Acidic side chains and greasy ones sit side by side on this largely helical surface of a cytosolic protein from Virgibacillus. Any antibody approaching it has to cover exposed aromatic rings and leucines without stranding the neighboring glutamates away from water or a polar partner.

The target sequence was: MKTMYDIQQFLRKYGTFIYTGNRLGDLQMMELEINELYELGFIENKTYMEAKMILKKEITSTLKQKKGSH

The starting antibody Fv was: VH: QVQLVQSGAEVKKPGASVKVSCKASGYTFTPSIMSWVRQAPGQGIEWMGWINLVLESTNYAQKVQGRVTMTTDRSTSTAYMDLRSLRSDDTAVYYCARLDLQRSVSSSTLSSKMVWGQGTTVTVSS VL: DVVMTQSPLSLPVTLGQPASISCRSSQSLVNHVGKNSLNWFQQRPGQSPRRLIYKASIRDSGVPDRFSGSGSGTDFTLKISRVEAEDVGFYYCMQYVDDPYTFGGGTKVEIK

Predicted starting complex, target first:
């Protein structure tokens, strides 16, 4: 798991479709879903850590973009 | 309602291979992980690995890495565990266990359900 | 590998009395989200294993409420509040925090 696309494809295969029109909200819902799947044993440790790193980077980047726009 | 039915007992000589099947019956549209474990006679349980039945990605225990292949055939709802270069210490009952994702209809809560096959006895003897 | 140590190895119990099984791990089972990655399984004589507890304390569906799991980090306990005849068999803890996933050596529960 290396990209946001990989995370989105993974979640779609588990029946998760996140389209709220709010990028930050969508990213945070993806993080919650990834956490729940991991706790239940559907994601191994290495894959979970890769997904969390990608999501954290994207959330941080999205927050910086919101602060810089009017 | 999901049941896992495994292939029958096998007697093998050292150096041979065995392929154990694990067929799911009943309702099968849930995302799932298939684990394989074994239990030597009079011994505890040893984890061999798992296959993600959605992604077909695998994770093998180091002890069997290089000798094991786990696969799935979606058209028949059947998972397979192929163990090669058999030795006498591979004699065991082999189990498949499936972890199914459960979604609540009335909430956003996820849970899981685990179902086990009946076991397949593999005997490796000269 | 994470070593899982169960005690006792054999547990004779009287019907209707409580039973307690200990499982200790060689390292913490706390995962990256702060939950304990510990399963308990029951294996009745001649049967496949059955999951009783996951995440150290969550009962699987269909498991009687006389079974409970507790503990955190490296020390875990399975309790049966009132042992019934159908509870005879082997009980195993299993960690799934680190590869390879490993089981305890098992505890044989029998009626004395």
């Amino acid at each position: 798991m290396k990209t946001m696309y990989d995370i989105q494809q993974f979640l779609r295969k588990y029946g998760t479709f996140i389209y709220t029109g709010n990028r930050l909200g969508d990213l945070q819902m993806m993080e919650l879903e990834i956490n729940e799947l991991y706790e239940l044993g559907f994601i191994e440790n290495k894959t979970y850590m890769e997904a969390k790193m990608i999501l954290k980077k994207e959330i941080t980047s999205t927050l910086k973009q919101k602060k810089g726009s009017h | 309602q999901v049941q896992l039915v495994q292939s029958g007992a096998e007697v093998k000589k050292p150096g041979a291979s065995v392929k154990v099947s694990c067929k799911a019956s009943g309702y099968t549209f849930t995302p799932s992980i298939m684990s394989w474990v074994r239990q030597a006679p009079g011994q505890g349980i040893e984890w061999m690995g798992w296959i993600n039945l959605v992604l077909e990605s695998t994770n093998y225990a180091q002890k069997v890495q290089g000798r094991v292949t786990m696969t799935t055939d979606r058209s028949t709802s059947t998972a397979y565990m192929d163990l090669r270069s058999l030795r006498s210490d591979d004699t065991a009952v082999y189990y498949c266990a499936r972890l199914d994702l459960q979604r609540s209809v009335s909430s956003s809560t996820l849970s899981s359900k685990m179902v086990w096959g009946q076991g397949t006895t593999v005997t490796v003897s000269s | 590998d994470v070593v899982m140590t169960q005690s006792p190895l054999s547990l004779p119990v009287t019907l209707g009395q409580p039973a307690s099984i200990s499982c200790r791990s060689s390292q913490s089972l706390v995962n990256h989200v702060g939950k304990n990655s510990l399963n308990w399984f029951q294996q009745r004589p001649g049967q496949s294993p059955r999951r009783l507890i996951y995440k150290a304390s969550i009962r699987d569906s269909g498991v009687p409420d006389r079974f409970s799991g507790s503990g955190s980090g490296t020390d875990f306990t399975l309790k049966i509040s009132r042992v019934e005849a159908e509870d005879v068999g082997f009980y195993y803890c299993m960690q799934y925090v680190d590869d390879p996933y490993t089981f305890g050596g098992g505890t044989k529960v029998e009626i004395k």

All structures and binding effects here came from computation, not experiment. Antibody residues carry H: for the heavy chain or L: for the light, numbered sequentially along each chain; target residues have no prefix.

In the starting model, the heavy chain covered Y14, L37 and F42, while the light chain lay against Y38 and E39. Each mutant was built on the current lead, initially this design, and compared with it.

The first mutant combined H:N52→W, H:V54→Q and H:L101→W, and computed binding went down sharply. H:N52 had hydrogen-bonded to Y14, H:V54 had rested against K13, and H:L101 had nestled among Y14, L37 and F42. The mutant could not be placed reliably on the target. Two bulky tryptophans near Y14 may have crowded the site, though neither was tested alone.

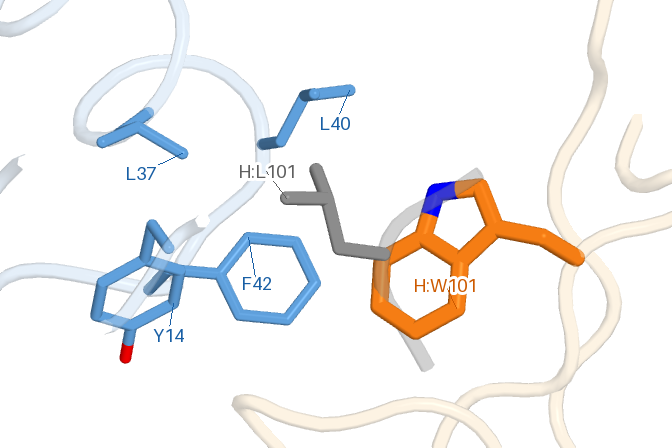
H:L101→W overlaid on the earlier pose near Y14, L37 and F42, with the old side chain gray, the new one orange and target residues blue. These views use one predicted model apiece and draw its polar contacts as dashes; the text counts only contacts that most of the models share.

H:S111→N with L:K55→F was predicted to be strongly deleterious. H:S111 had only grazed L40, but L:K55 had formed a salt bridge with E39. Phenylalanine cannot pair with a carboxylate, a plausible cost, although no trustworthy pose emerged to confirm it.

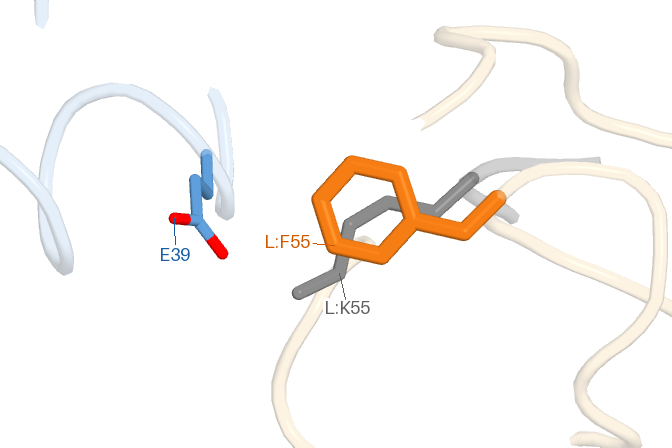
L:K55→F beside E39, overlaid on the earlier pose.

On its own, H:L101→T was predicted to impair binding. The mutant's placement was uncertain, but threonine is shorter and more polar than leucine and probably filled the hydrophobic patch of Y14, L37 and F42 less well.

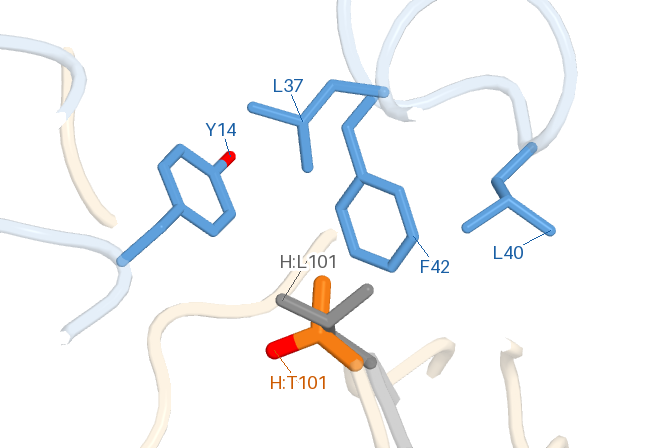
H:L101→T with Y14, L37, L40 and F42.

Computed binding fell steeply with H:R103→K, H:L110→Y and H:S112→D. The arginine had hydrogen-bonded to T16 and the Y14 backbone while pairing with E33; lysine keeps the charge but offers fewer hydrogen-bonding directions. H:L110 had leaned on E36 and L37, and H:S112 on F42, an unpromising neighbor for aspartate. Without a dependable pose, the blame could not be divided.

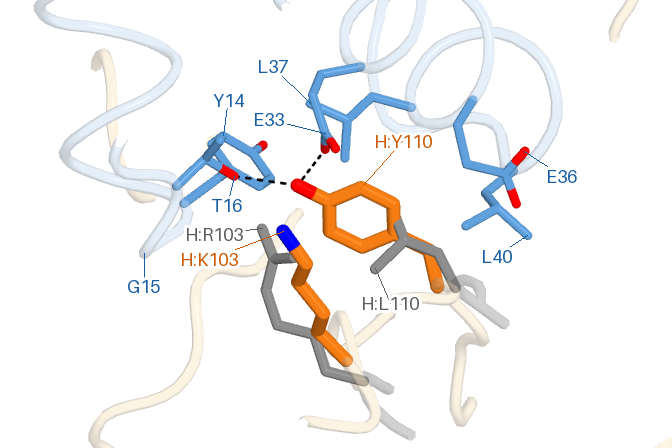
H:L110→Y and H:R103→K with Y14, T16, E33, E36 and L37.

The single replacement L:V33→A was predicted to improve binding. Valine had touched N35, Y38, E39 and Y48, whereas alanine met only Y38. Contacts alone did not explain the gain, though valine may have been wedged too tightly against partly polar neighbors. This mutant became the current lead.

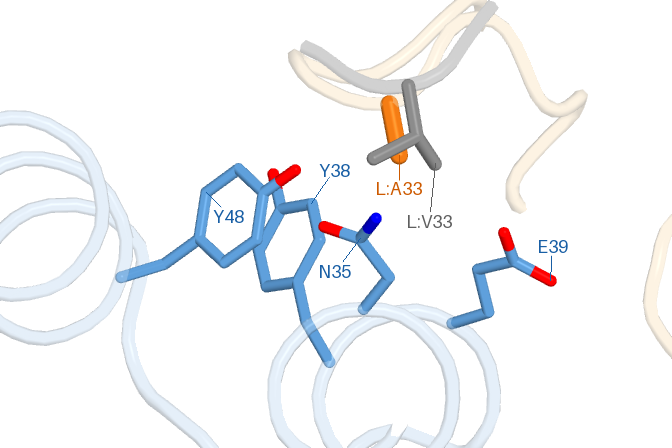
L:V33→A with N35, Y38, E39 and Y48.

Together, H:I33→S, H:N52→W and H:L55→M were predicted to impair binding severely, and the model settled on no convincing arrangement. The original residues had covered F42, hydrogen-bonded to Y14, and lain against F10 and K13, respectively. H:N52→W had now appeared in two poor mutants, making it a suspect, but always in company.

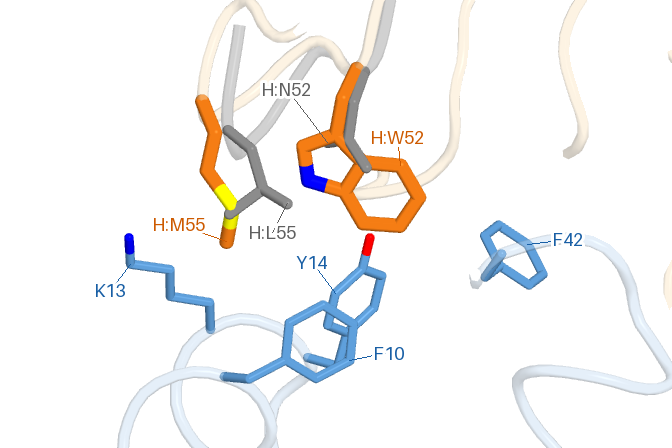
H:N52→W and H:L55→M overlaid on the earlier pose near F10, K13 and Y14.

The pair H:L55→T and H:S108→G was predicted to be neutral. Leucine's contacts with F10 and K13 disappeared, as did serine's faint touch on E36, and neither new residue engaged the target consistently. Both positions seemed peripheral, and the current lead stayed.

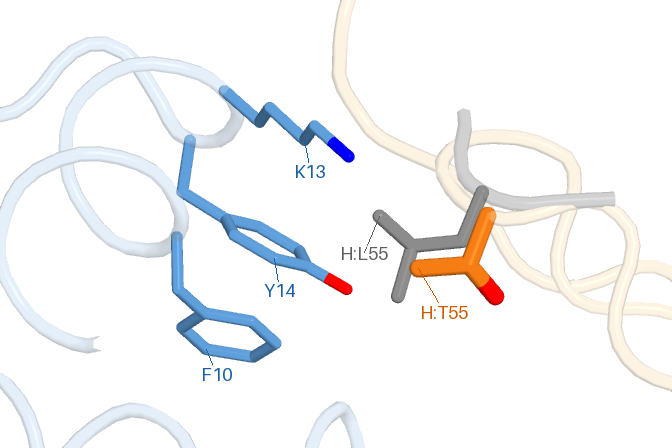
H:L55→T with F10, K13 and Y14.

With H:I33→Y, H:V54→D and H:L55→D, computed binding went down. The tyrosine still covered F42 and added a hydrogen bond to the E44 backbone, and H:D54 paired with K13, while H:D55 found no lasting partner. H:T30 and H:P31 also gained contacts. Elsewhere, however, the H:N52 hydrogen bond to Y14 and the L:K55 salt bridge to E39 were lost, so the new interactions may have come at the price of a shifted fit.

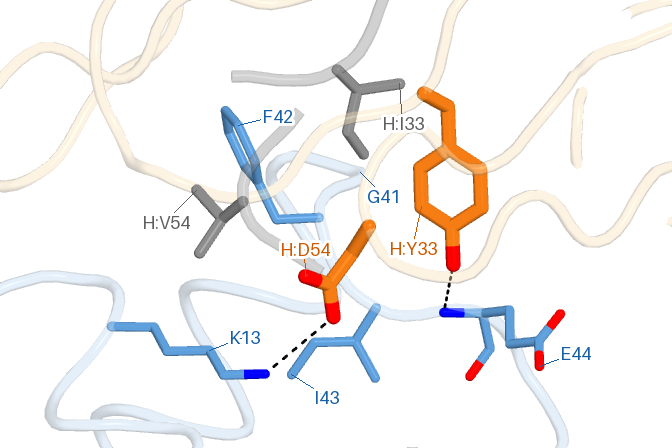
H:I33→Y and H:V54→D with K13, F42 and E44.

H:T109→R plus L:H32→L was predicted to be beneficial. Threonine had made no consistent contact, and arginine just reached E36. Leucine kept histidine's backbone hydrogen bond to Y38 and its packing against Y38, N45, Y48 and M49. Positive charge near a glutamate could have helped, as could a greasier side chain among tyrosines and methionine. Both replacements entered the current lead.

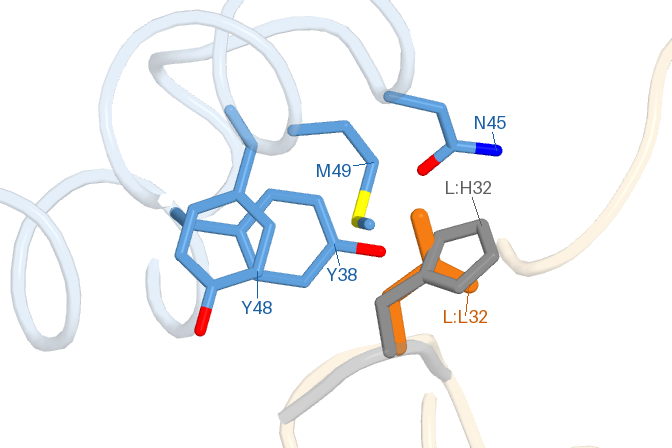
L:H32→L with Y38, N45, Y48 and M49.

Pairing H:L99→F with L:A33→V lowered computed binding. Phenylalanine only brushed F42, where leucine had packed properly, and valine regained its old neighbors. H:L110 picked up E33, but H:R103 lost its bond to the Y14 backbone and L:Y54 left L40. The result agreed with the earlier preference for alanine, though the phenylalanine could also have contributed.

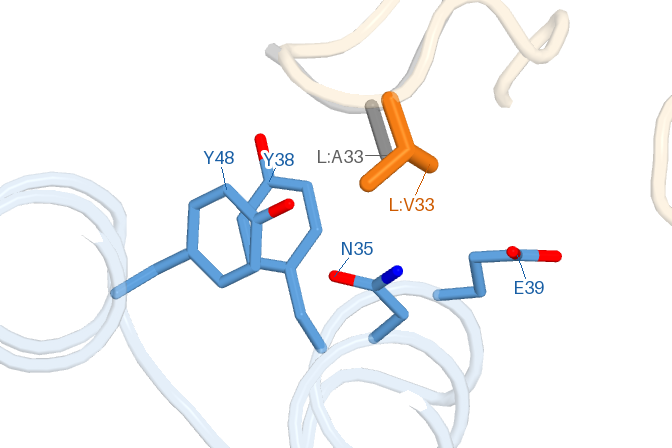
L:A33→V with N35, Y38, E39 and Y48.

H:P31→R left computed binding essentially unchanged. Arginine kept proline's contact with Y14 and added a hydrogen bond to the K13 backbone, and H:L55 settled against F10, but H:R103 lost its bond to the Y14 backbone. Gains and losses may have canceled, and proline was retained.

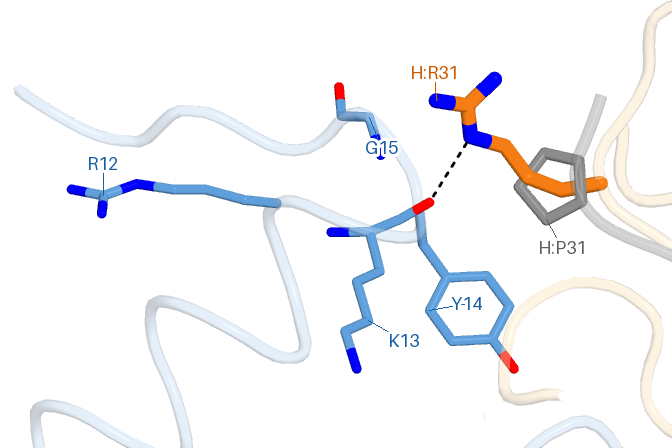
H:P31→R with R12, K13, Y14 and G15.

The combination of H:L55→I, L:L32→P and L:A33→N was predicted to be highly deleterious. Proline, which lacks a backbone NH, lost the hydrogen bond to Y38 along with the packing on N45 and M49. Asparagine traded its Y38 contact for N35 and hydrogen bonds to E39 and Y48, while isoleucine rested on K13. Further gains, including a salt bridge from L:K55 to E36, did not compensate. A loosened grip around Y38 was a likely cause.

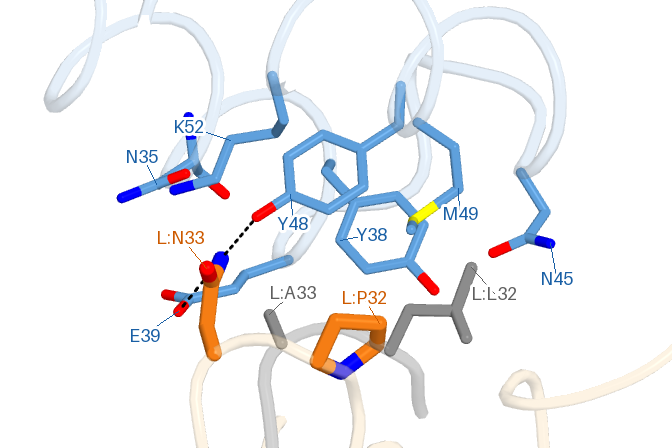
L:L32→P and L:A33→N with Y38, E39, N45, Y48 and M49.

H:V54→I, H:L99→V and H:L101→Q sent computed binding far down, leaving the pose unresolved. H:V54 had contacted K13, and both leucines had pressed on F42. Shortening one leucine and making the other polar probably weakened that hydrophobic cover.

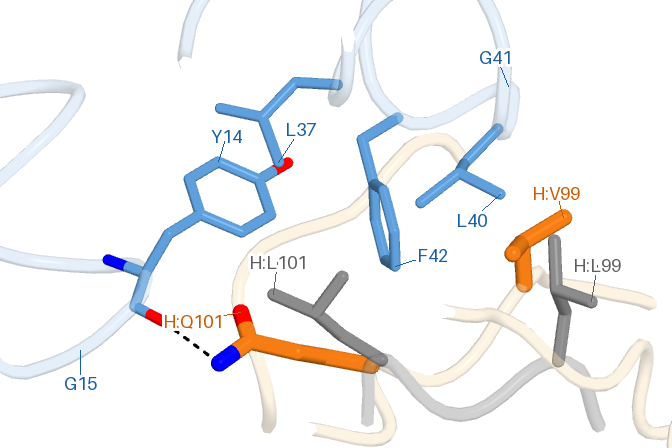
H:L101→Q and H:L99→V with Y14, L37 and F42.

When H:S32→A, H:D100→N and L:D99→Y were combined, computed binding went up. Both heavy-chain positions skimmed F42 before and after. L:D99 had lacked a stable partner, and in the starting model had sat near the like-charged E44; tyrosine packed against that glutamate and hydrogen-bonded to it. This was the most visible explanation, although removing two negative charges near an acidic surface may also have mattered. H:R103 lost its Y14 backbone bond, yet all three replacements joined the current lead.

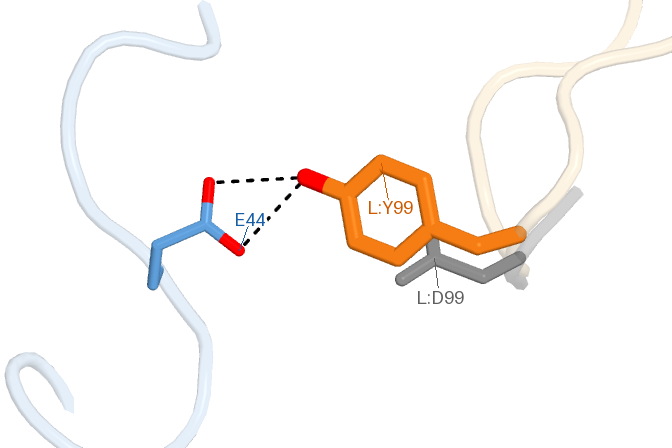
L:D99→Y beside E44.

H:L101→I was predicted to impair binding. Isoleucine still met Y14 and F42 but no longer reached L37, and H:V54 lost contact with Y14. Since the two side chains are isomers, shape seemed to matter here as well as hydrophobicity.

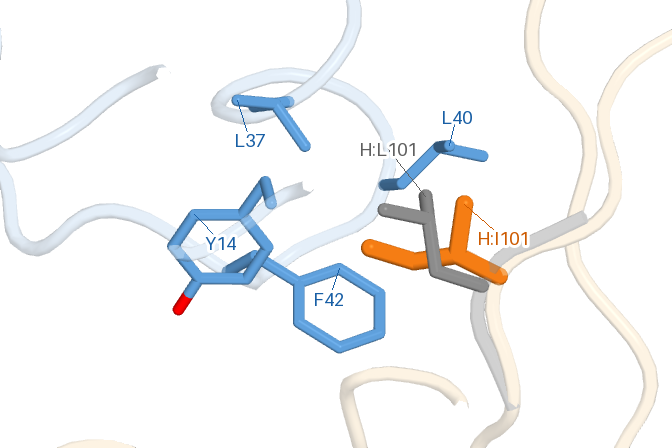
H:L101→I with Y14, L37, L40 and F42.

The best design overall carried H:S32→A, H:D100→N, H:T109→R, L:H32→L, L:V33→A and L:D99→Y. Its predicted binding was far better than the starting design's, and in its confidently modelled interface H:R109 lay along L32 of the target and formed a salt bridge with E36.

Its sequence was: VH: QVQLVQSGAEVKKPGASVKVSCKASGYTFTPAIMSWVRQAPGQGIEWMGWINLVLESTNYAQKVQGRVTMTTDRSTSTAYMDLRSLRSDDTAVYYCARLNLQRSVSSSRLSSKMVWGQGTTVTVSS VL: DVVMTQSPLSLPVTLGQPASISCRSSQSLVNLAGKNSLNWFQQRPGQSPRRLIYKASIRDSGVPDRFSGSGSGTDFTLKISRVEAEDVGFYYCMQYVDYPYTFGGGTKVEIK

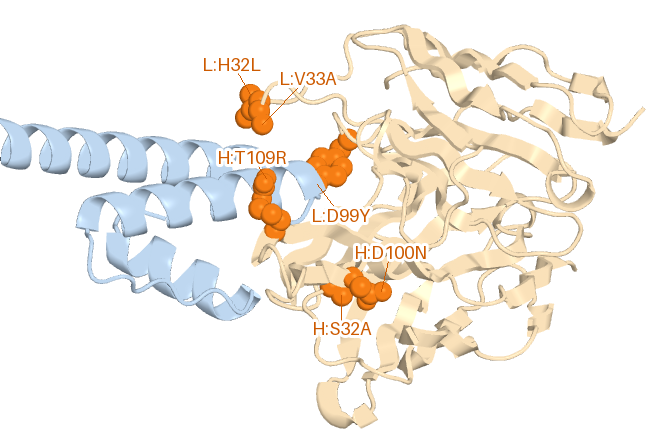
The whole final complex, with the target pale blue, the binder pale orange and side chains that differ from the start as orange spheres.

For this target, the predictions favored leucine at H:101 spanning Y14, L37 and F42, with H:L99 and H:I33 completing the cover of F42. Around Y38 they favored a leucine at L:32 with its backbone hydrogen bond intact, beside a small alanine at L:33. Those two clusters were flanked by polar partners: H:N52 for Y14, H:R103 for E33, H:R109 for E36, L:K55 for E39 and L:Y99 for E44, although none was tested in isolation. H:31 and H:55 appeared more forgiving.

The predictions argued most directly against shortening or reshaping H:L101 and against valine at L:33. Evidence from combined replacements also cautioned against tryptophan at H:52, proline at L:32 and negative charge facing the glutamates. Extra hydrogen bonds or salt bridges did not raise computed binding when established contacts were given up in most such mutants, so the safer modelled route was to preserve the hydrophobic fit and add polar partners at its edge.